Tuning an antibody against a bacterial coiled-coil protein

The starting design was an antibody Fv that lay across the helices of a bacterial coiled coil domain-containing protein, with both chains touching the target. All structures and binding outcomes described here were computed with a model, and none was measured.

Target sequence: MTNREAYKQKLEAELEIVEAKIAQLRAAAKSKSADAHVEYNRRLEQLEEKLDAAKARLSEIGDATEETWEGMKAGAESAWASISESVKEAFADSPEAPKH

Starting design: VH: EVQLVESGGGLVQPGGSLRLSCAASEFTSSYYGMSWVRQAPGKGLEWVSVIGYVGKTYYADSVKGRFTISRDSSKNTLYLQMNSLRAEDTAVYYCAREKSFPYLAYWGQGTLVTVSS VL: DIQMTQPPSPLFASVGDRVTITCRASQSILYYLAWYQQKPGKAPKLLIYKASKLQSGVPSRFSGSGSETEFTLTISSLQPDDFATYYCQQVDEYPWTFGQGTKVEIK

Computed backbone of the complex, before any changes:
Amino acid sequence: MTNREAYKQKLEAELEIVEAKIAQLRAAAKSKSADAHVEYNRRLEQLEEKLDAAKARLSEIGDATEETWEGMKAGAESAWASISESVKEAFADSPEAPKH
Amino acid sequence: EVQLVESGGGLVQPGGSLRLSCAASEFTSSYYGMSWVRQAPGKGLEWVSVIGYVGKTYYADSVKGRFTISRDSSKNTLYLQMNSLRAEDTAVYYCAREKSFPYLAYWGQGTLVTVSS
Amino acid sequence: DIQMTQPPSPLFASVGDRVTITCRASQSILYYLAWYQQKPGKAPKLLIYKASKLQSGVPSRFSGSGSETEFTLTISSLQPDDFATYYCQQVDEYPWTFGQGTKVEIK
Repeated sequence: MTNREAYKQKLEAELEIVEAKIAQLRAAAKSKSADAHVEYNRRLEQLEEKLDAAKARLSEIGDATEETWEGMKAGAESAWASISESVKEAFADSPEAPKH
Repeated sequence: EVQLVESGGGLVQPGGSLRLSCAASEFTSSYYGMSWVRQAPGKGLEWVSVIGYVGKTYYADSVKGRFTISRDSSKNTLYLQMNSLRAEDTAVYYCAREKSFPYLAYWGQGTLVTVSS
Repeated sequence: DIQMTQPPSPLFASVGDRVTITCRASQSILYYLAWYQQKPGKAPKLLIYKASKLQSGVPSRFSGSGSETEFTLTISSLQPDDFATYYCQQVDEYPWTFGQGTKVEIK
């Protein structure tokens, strides 16, 4: 396993974790009144957009050579830091936060 | 431009098997969710199966246990292995790729599978 | 499974008409809905994703609205190219399901 392949596998594992958290947020949204759905849908959409951007960075690393991939790490790390922050915001407390 | 080309359709008897292929070009197929969608003659669309970005697979109940979706990253090709075929599996089978999170923006032109005695 | 219900085909319309096609989900799917257009002998074409987002290259006369269980595709002024069958699809829960389709035919 190359260093590029190892880094790619790490990011893929993190992607699965984020997808699981999106599933949790969708379930929480559905358990709430319709009034709460607008805020949960906003949180979902923001997180899903960040995830799509991170998938694009992962695709670039997957297509790169062992010589060029390290130049792509900063963009990938920035995208994943943005996802981490968005996950925190999506699960932040609110008046309509999940009660189950 | 993104292209998807299906092949492997044909006439097969009930109980038989076929493997459909979908050759992808202008993108790396292993980094996108990809689906098979079928349409029986004169009927509507039916989602059949998806292989997700990290390789998780899901199936419609009507094909679960009989069909297997897979891909070969080295050939940039998606497959649908169809076993124990039935008359109701007769359809045009489309290969499709997501634009981003599950919306199918890129489609092949389809390959016809006919299951008949 | 989530059932998606569309009006019966055909829906008759004339060029220039405002056409609306409804889609009802058997349970809330939030905004996880797509609309597709299909012409005979052709693959489906994505028109709308996330219930209301217009896909690149799709004319602005197409729009989508709704959330939860009730969704609408609108063609503001029907053109000759728009005589086709339209499908809604939910992508909220597996198995992903399509509506039965609504064929728009010339009146």

Residues are numbered sequentially along each chain, not by an antibody numbering scheme. In the first two heavy-chain loops, Tyr31, Tyr53 and Val54 covered a patch that included target Leu15, Glu16, Lys55 and Leu58. In the third, heavy-chain Ser100 hydrogen-bonded to target Asp52. Light-chain Tyr31 and Tyr32 both hydrogen-bonded to target Glu48, while light-chain Asp92 and Glu93 met a basic patch formed by target Arg26 and Lys30. Each mutant was made from, and compared with, the best design so far, called the working design.

The first mutant combined three swaps: heavy-chain serine 100 to valine, light-chain lysine 53 to valine and light-chain valine 91 to tyrosine. Predicted binding was far weaker. Valine could reproduce neither the serine's side-chain hydrogen bond to target Asp52 nor the lysine's salt bridge to target Glu45, and tyrosine added bulk near target Arg26. Any of these may have hurt, but the model could not place the mutant reliably, and the starting design was kept.

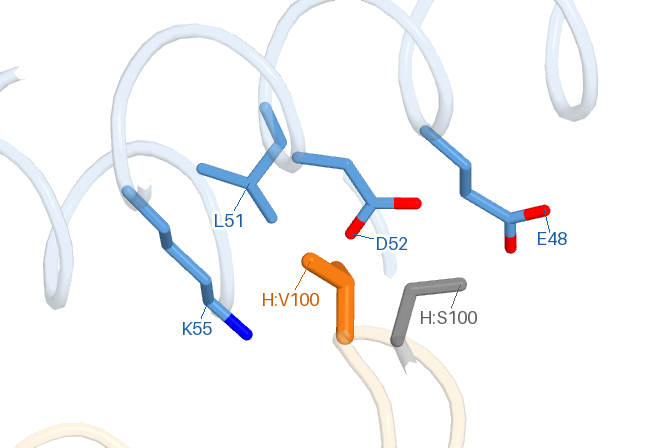
Heavy-chain serine 100 to valine, overlaid on the earlier design's pose, with the old side chain in gray, the new one in orange and target Glu48, Leu51, Asp52 and Lys55 in blue. Only one of the repeated predictions is pictured each time, with dashes for its possible hydrogen bonds; the text follows the consensus of the predictions, so the two can differ.

Swapping heavy-chain glutamate 98 to glutamine gave a mutant that underperformed in silico. The glutamate had only grazed target Lys55, and the mutant's pose was uncertain. Opposite charges attract without close contact, so neutralizing this one may have removed a useful pull on the lysine.

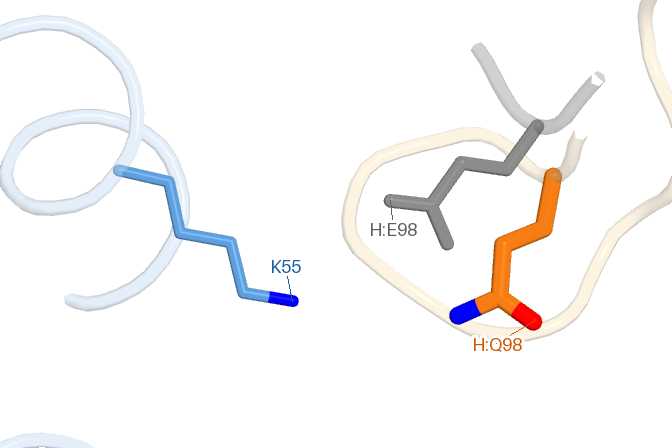
Heavy-chain glutamate 98 to glutamine, with target Lys55.

With heavy-chain phenylalanine 101 changed to tyrosine, predicted affinity increased, and this mutant became the working design. The phenylalanine had brushed target Arg26, Glu48 and Asp52, and the tyrosine brushed target Asp52 and Lys55. A hydroxyl may suit such charged surroundings, although these faint contacts did not explain the gain.

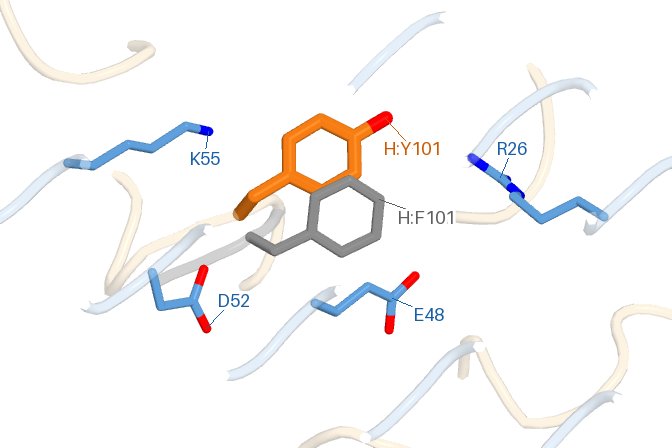
Heavy-chain phenylalanine 101 to tyrosine, among target Arg26, Glu48, Asp52 and Lys55.

Heavy-chain tyrosine 32 to proline left predicted binding about the same and was not kept. The tyrosine had only just reached target Ser59, and the proline made no lasting contact, so there was probably little to lose. Elsewhere, light-chain Leu30 lost its contact with target Ala29.

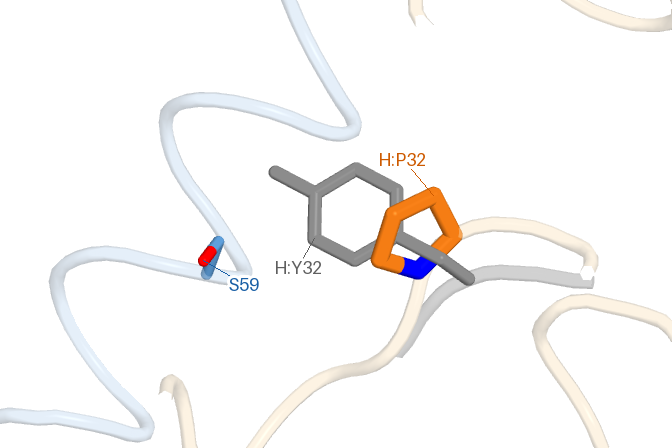
Heavy-chain tyrosine 32 to proline, with target Ser59.

The next mutant, light-chain tyrosine 31 to aspartate, was predicted to bind far worse. The tyrosine had rested against target Asn41, Leu44 and Glu45, hydrogen-bonding to target Glu48 and the backbone of Glu45. No dependable pose emerged for the aspartate. It probably suffered from bringing a negative charge up to those glutamates while also giving up the ring's contacts.

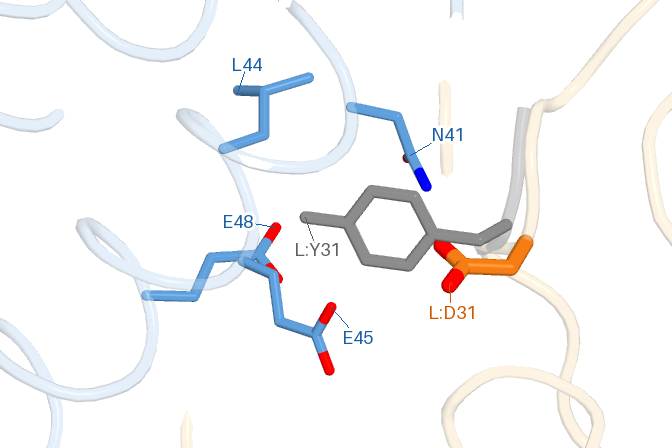
Light-chain tyrosine 31 to aspartate, with target Asn41, Leu44, Glu45 and Glu48.

Changing light-chain valine 91 to serine decreased predicted affinity. Both residues made only glancing contact with target Arg26, so the contacts offered no explanation. The valine may have helped to support the third light-chain loop.

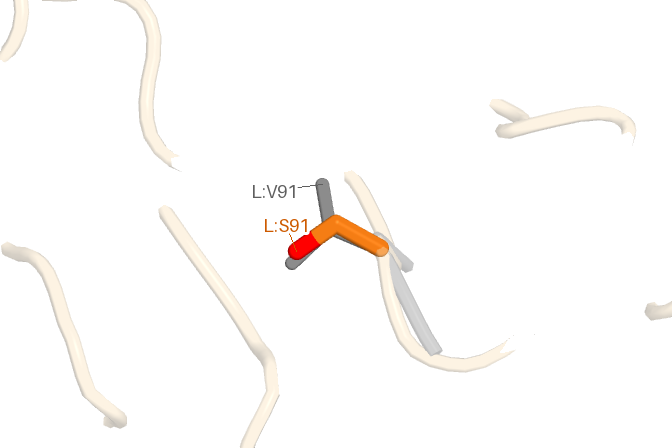
Light-chain valine 91 to serine, with no target residue near enough to be drawn.

Light-chain tyrosine 31 to serine made the antibody less likely to bind, by the model. The tyrosine's packing and hydrogen bonds gave way to a faint touch on target Asn41. Light-chain Tyr32 gained contact with target Leu44, and light-chain Lys50 formed a salt bridge with target Glu48, apparently without making up the difference. The setback was smaller than with aspartate, consistent with an extra cost for negative charge.

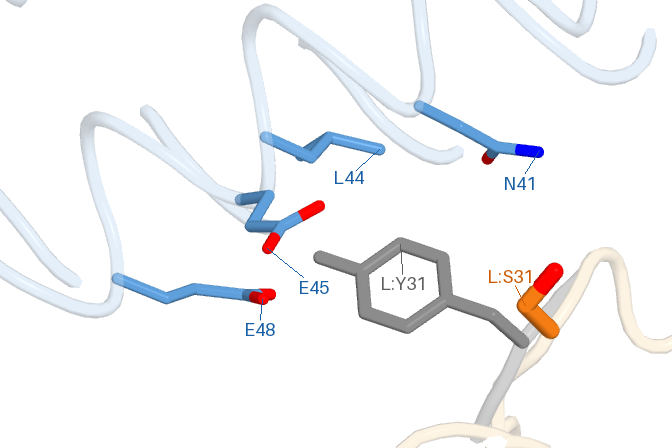
Light-chain tyrosine 31 to serine, with target Asn41, Leu44, Glu45 and Glu48.

In the second heavy-chain loop, valine 54 to leucine outperformed the working design in silico and was carried forward. Valine had leaned on target Glu16, whereas leucine also reached target Glu12, a helical turn away. Glutamate has a nonpolar stretch beneath its charged tip, and the longer side chain plausibly covered more of that surface.

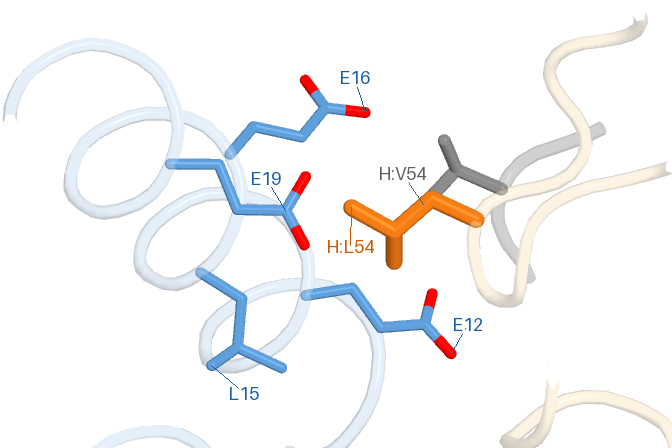
Heavy-chain valine 54 to leucine, with target Glu12, Leu15, Glu16 and Glu19.

Heavy-chain proline 102 to tyrosine made little difference to predicted binding. The proline had no consistent contact, while the tyrosine hydrogen-bonded to target Arg26. Heavy-chain Tyr101 also settled against target Glu48, and heavy-chain Tyr31 bonded to the backbone of target Gly62. These added contacts brought no clear gain, and the working design stayed as it was.

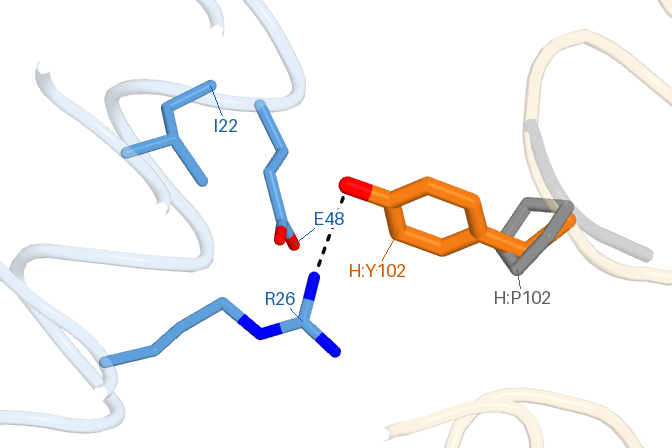
Heavy-chain proline 102 to tyrosine, with target Ile22, Arg26 and Glu48.

Three heavy-chain swaps then came together: tyrosine 32 to glutamine, leucine 54 to phenylalanine and proline 102 to tyrosine. Predicted binding was stronger, and all three entered the working design. Heavy-chain Phe54 added target Leu15 to the leucine's contacts, heavy-chain Tyr102 both bonded to and lay against target Arg26, and heavy-chain Gln32 grazed target Lys55 rather than Ser59.

The first heavy-chain loop also changed partners. The backbones of its Ser29 and Tyr31 bonded to target Ser59 and Lys55, respectively, while its hydrogen bonds to target Asp63 and Lys8 disappeared. A ring against a leucine is an appealing explanation for the gain, but heavy-chain Tyr53 lost its own contact with target Leu15, and no single swap could be credited.

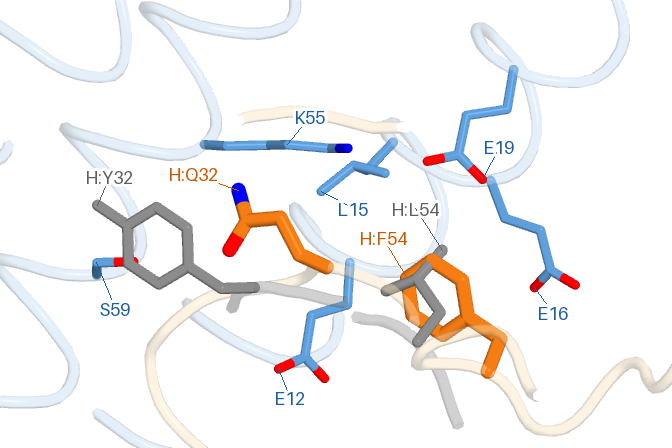
Heavy-chain leucine 54 to phenylalanine and tyrosine 32 to glutamine, with target Glu12, Leu15, Glu16, Glu19, Lys55 and Ser59.

When light-chain tyrosine 31 was swapped to glycine, predicted affinity held roughly steady. Glycine retained only a slight touch on target Asn41. Heavy-chain Tyr102 gained a hydrogen bond to target Glu48 and light-chain Lys53 pressed against target Glu45, though heavy-chain Ser100 lost its bond to target Asp52. The contacts did not settle why glycine was tolerated when serine was not. The working design had changed in between, and its new heavy-chain Tyr102 may have partly stood in for the missing tyrosine. The glycine was not kept.

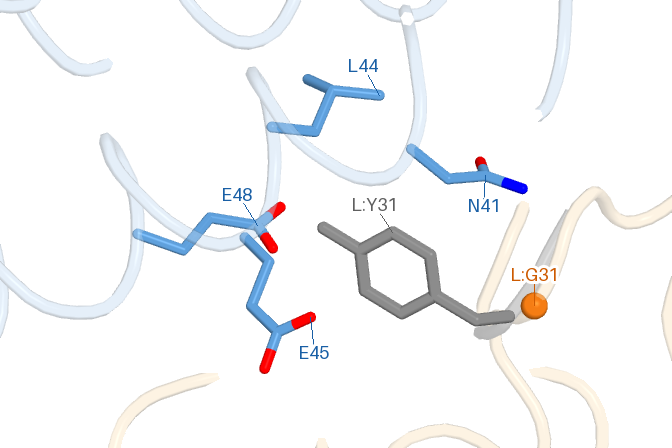
Light-chain tyrosine 31 to glycine, with target Asn41, Leu44, Glu45 and Glu48.

The mutant carrying light-chain aspartate 92 to serine was predicted to bind better and became the working design. Aspartate had formed salt bridges with target Arg26 and Lys30, plus a backbone hydrogen bond to the arginine. Serine instead lay against target Lys30 and hydrogen-bonded to it, and light-chain Val91 lost a backbone bond to target Arg26. The contacts alone did not account for the gain. One possibility is that the salt bridges had not repaid the cost of stripping water from the aspartate.

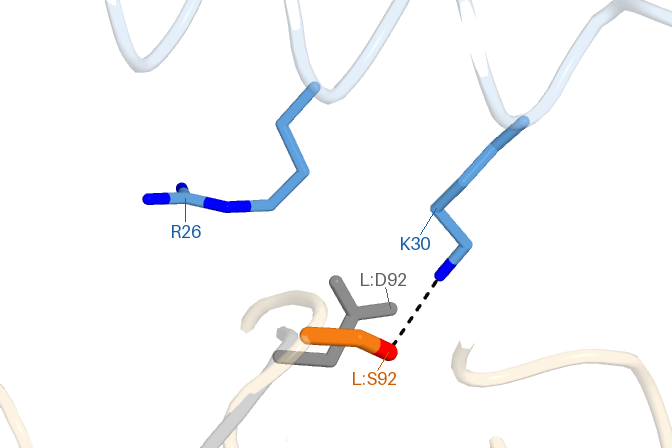
Light-chain aspartate 92 to serine, with target Arg26 and Lys30.

Light-chain tyrosine 32 to aspartate underperformed in silico. The tyrosine had spanned target Arg26, Leu44 and Glu48 and hydrogen-bonded to the glutamate, whereas aspartate offered only a salt bridge to the arginine. Next door, light-chain Tyr31 gained contact with target His37 but lost its hold on target Leu44 and the backbone of Glu45. The ring seemed to suit this mixed surface better than a short acid did.

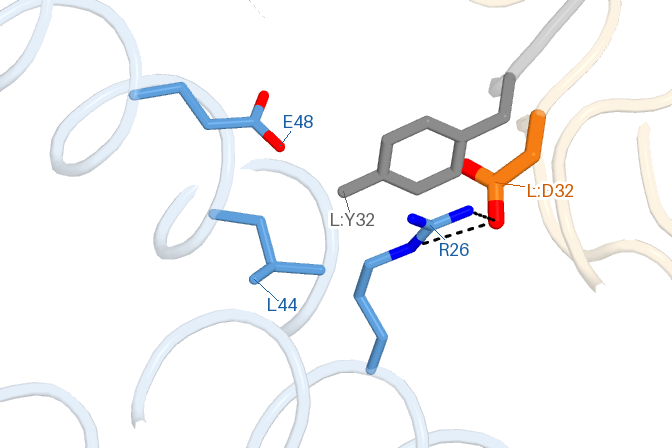
Light-chain tyrosine 32 to aspartate, with target Arg26, Leu44 and Glu48.

After a swap of light-chain serine 92 to tyrosine, the antibody was about as likely to bind as before, by the model. Tyrosine lay against target Arg26 and Lys30 and hydrogen-bonded to the arginine instead of the lysine, while light-chain Leu30 lost contact with that lysine. Serine was retained. That two such different neutral residues fared alike suggested that shedding the charge had mattered more than size.

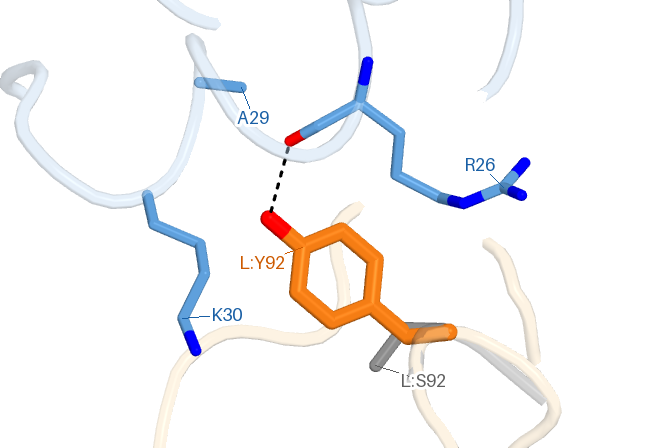
Light-chain serine 92 to tyrosine, with target Arg26, Ala29 and Lys30.

Heavy-chain tyrosine 101 to threonine left predicted affinity essentially unchanged and was not adopted. The ring's contact with target Glu48 was replaced by hydrogen bonds to target Asp52 and Lys55. Heavy-chain Gln32 gained bonds to the same pair, while heavy-chain Ser100 lost some contact with them. This looked like an even trade between two hydroxyl-bearing residues.

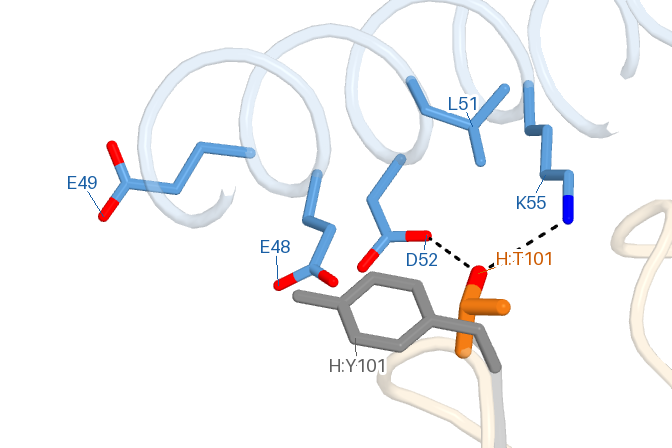
Heavy-chain tyrosine 101 to threonine, with target Glu48, Glu49, Leu51, Asp52 and Lys55.

Light-chain serine 28 to glutamine performed on a par with the working design in silico. The longer side chain rested on target Lys30 and His37, which serine had scarcely reached. Extra contact at this end of the interface seemed to be worth little, and serine stayed.

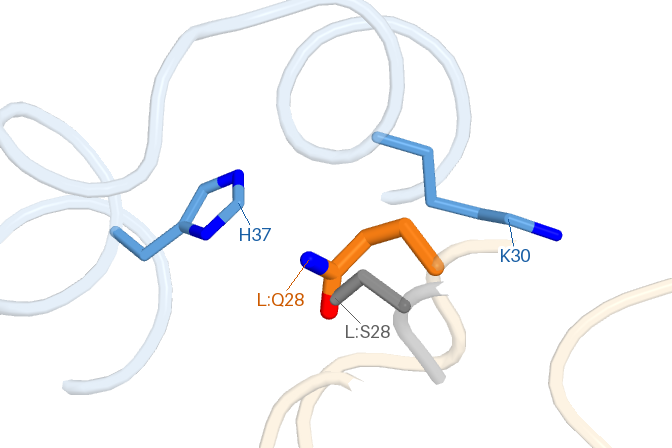
Light-chain serine 28 to glutamine, with target Lys30 and His37.

Another mutant combined heavy-chain phenylalanine 54 to glycine, heavy-chain tyrosine 101 to phenylalanine and light-chain serine 92 to aspartate. Predicted affinity decreased sharply. Glycine gave up the ring's contacts with target Glu12, Leu15, Glu16 and Glu19, and the first heavy-chain loop lost its backbone bonds to target Ser59 and Lys55. Heavy-chain Phe101 lay against target Glu48, Leu51 and Lys55, and light-chain Asp92 regained its salt bridges. Emptying heavy-chain position 54 was a likely contributor, but the other two swaps reversed earlier gains, so the loss could not be apportioned.

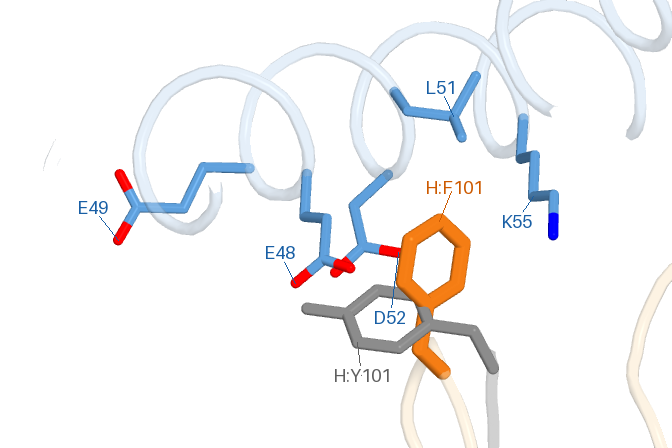
Heavy-chain tyrosine 101 to phenylalanine, with target Glu48, Glu49, Leu51, Asp52 and Lys55.

The best design overall was the working design reached with light-chain aspartate 92 to serine. It also carried heavy-chain Gln32, Phe54, Tyr101 and Tyr102. It was predicted to bind far better than the starting design, and its interface was modelled with confidence.

Final design: VH: EVQLVESGGGLVQPGGSLRLSCAASEFTSSYQGMSWVRQAPGKGLEWVSVIGYFGKTYYADSVKGRFTISRDSSKNTLYLQMNSLRAEDTAVYYCAREKSYYYLAYWGQGTLVTVSS VL: DIQMTQPPSPLFASVGDRVTITCRASQSILYYLAWYQQKPGKAPKLLIYKASKLQSGVPSRFSGSGSETEFTLTISSLQPDDFATYYCQQVSEYPWTFGQGTKVEIK

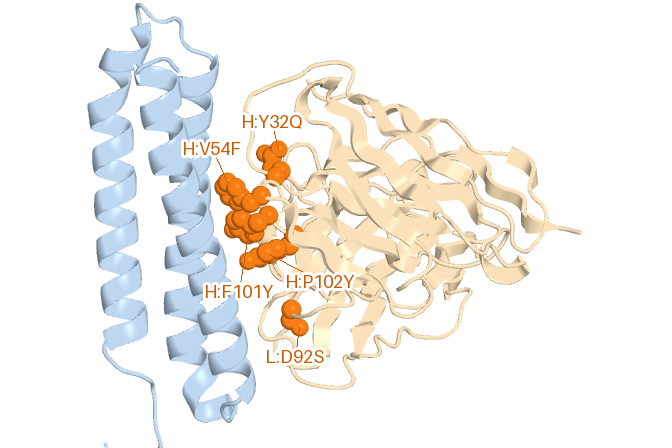
The whole final complex, with the target in pale blue, the binder in pale orange and the side chains that differ from the start as orange spheres.

Against this highly charged target, the predictions favored mostly aromatic and neutral polar side chains. On the heavy chain, they favored a large hydrophobic residue at position 54, over target Glu12, Leu15, Glu16 and Glu19, and a hydroxyl-bearing tyrosine or threonine at position 101. They also favored keeping heavy-chain Glu98 near target Lys55. Heavy-chain Tyr31 and Ser100 carried contacts throughout but were never tested alone, and heavy-chain Gln32, Phe54 and Tyr102 improved the prediction as a group.

On the light chain, the predictions favored tyrosine at position 32 against target Arg26, Leu44 and Glu48, valine at 91, and a neutral residue, small or large, at 92. Tyrosine was a sound choice at light-chain position 31, although glycine matched it in a later design. The clearest thing to avoid was aspartate at light-chain positions 31, 32 and 92, where predicted binding was weaker even when the acid found a salt bridge.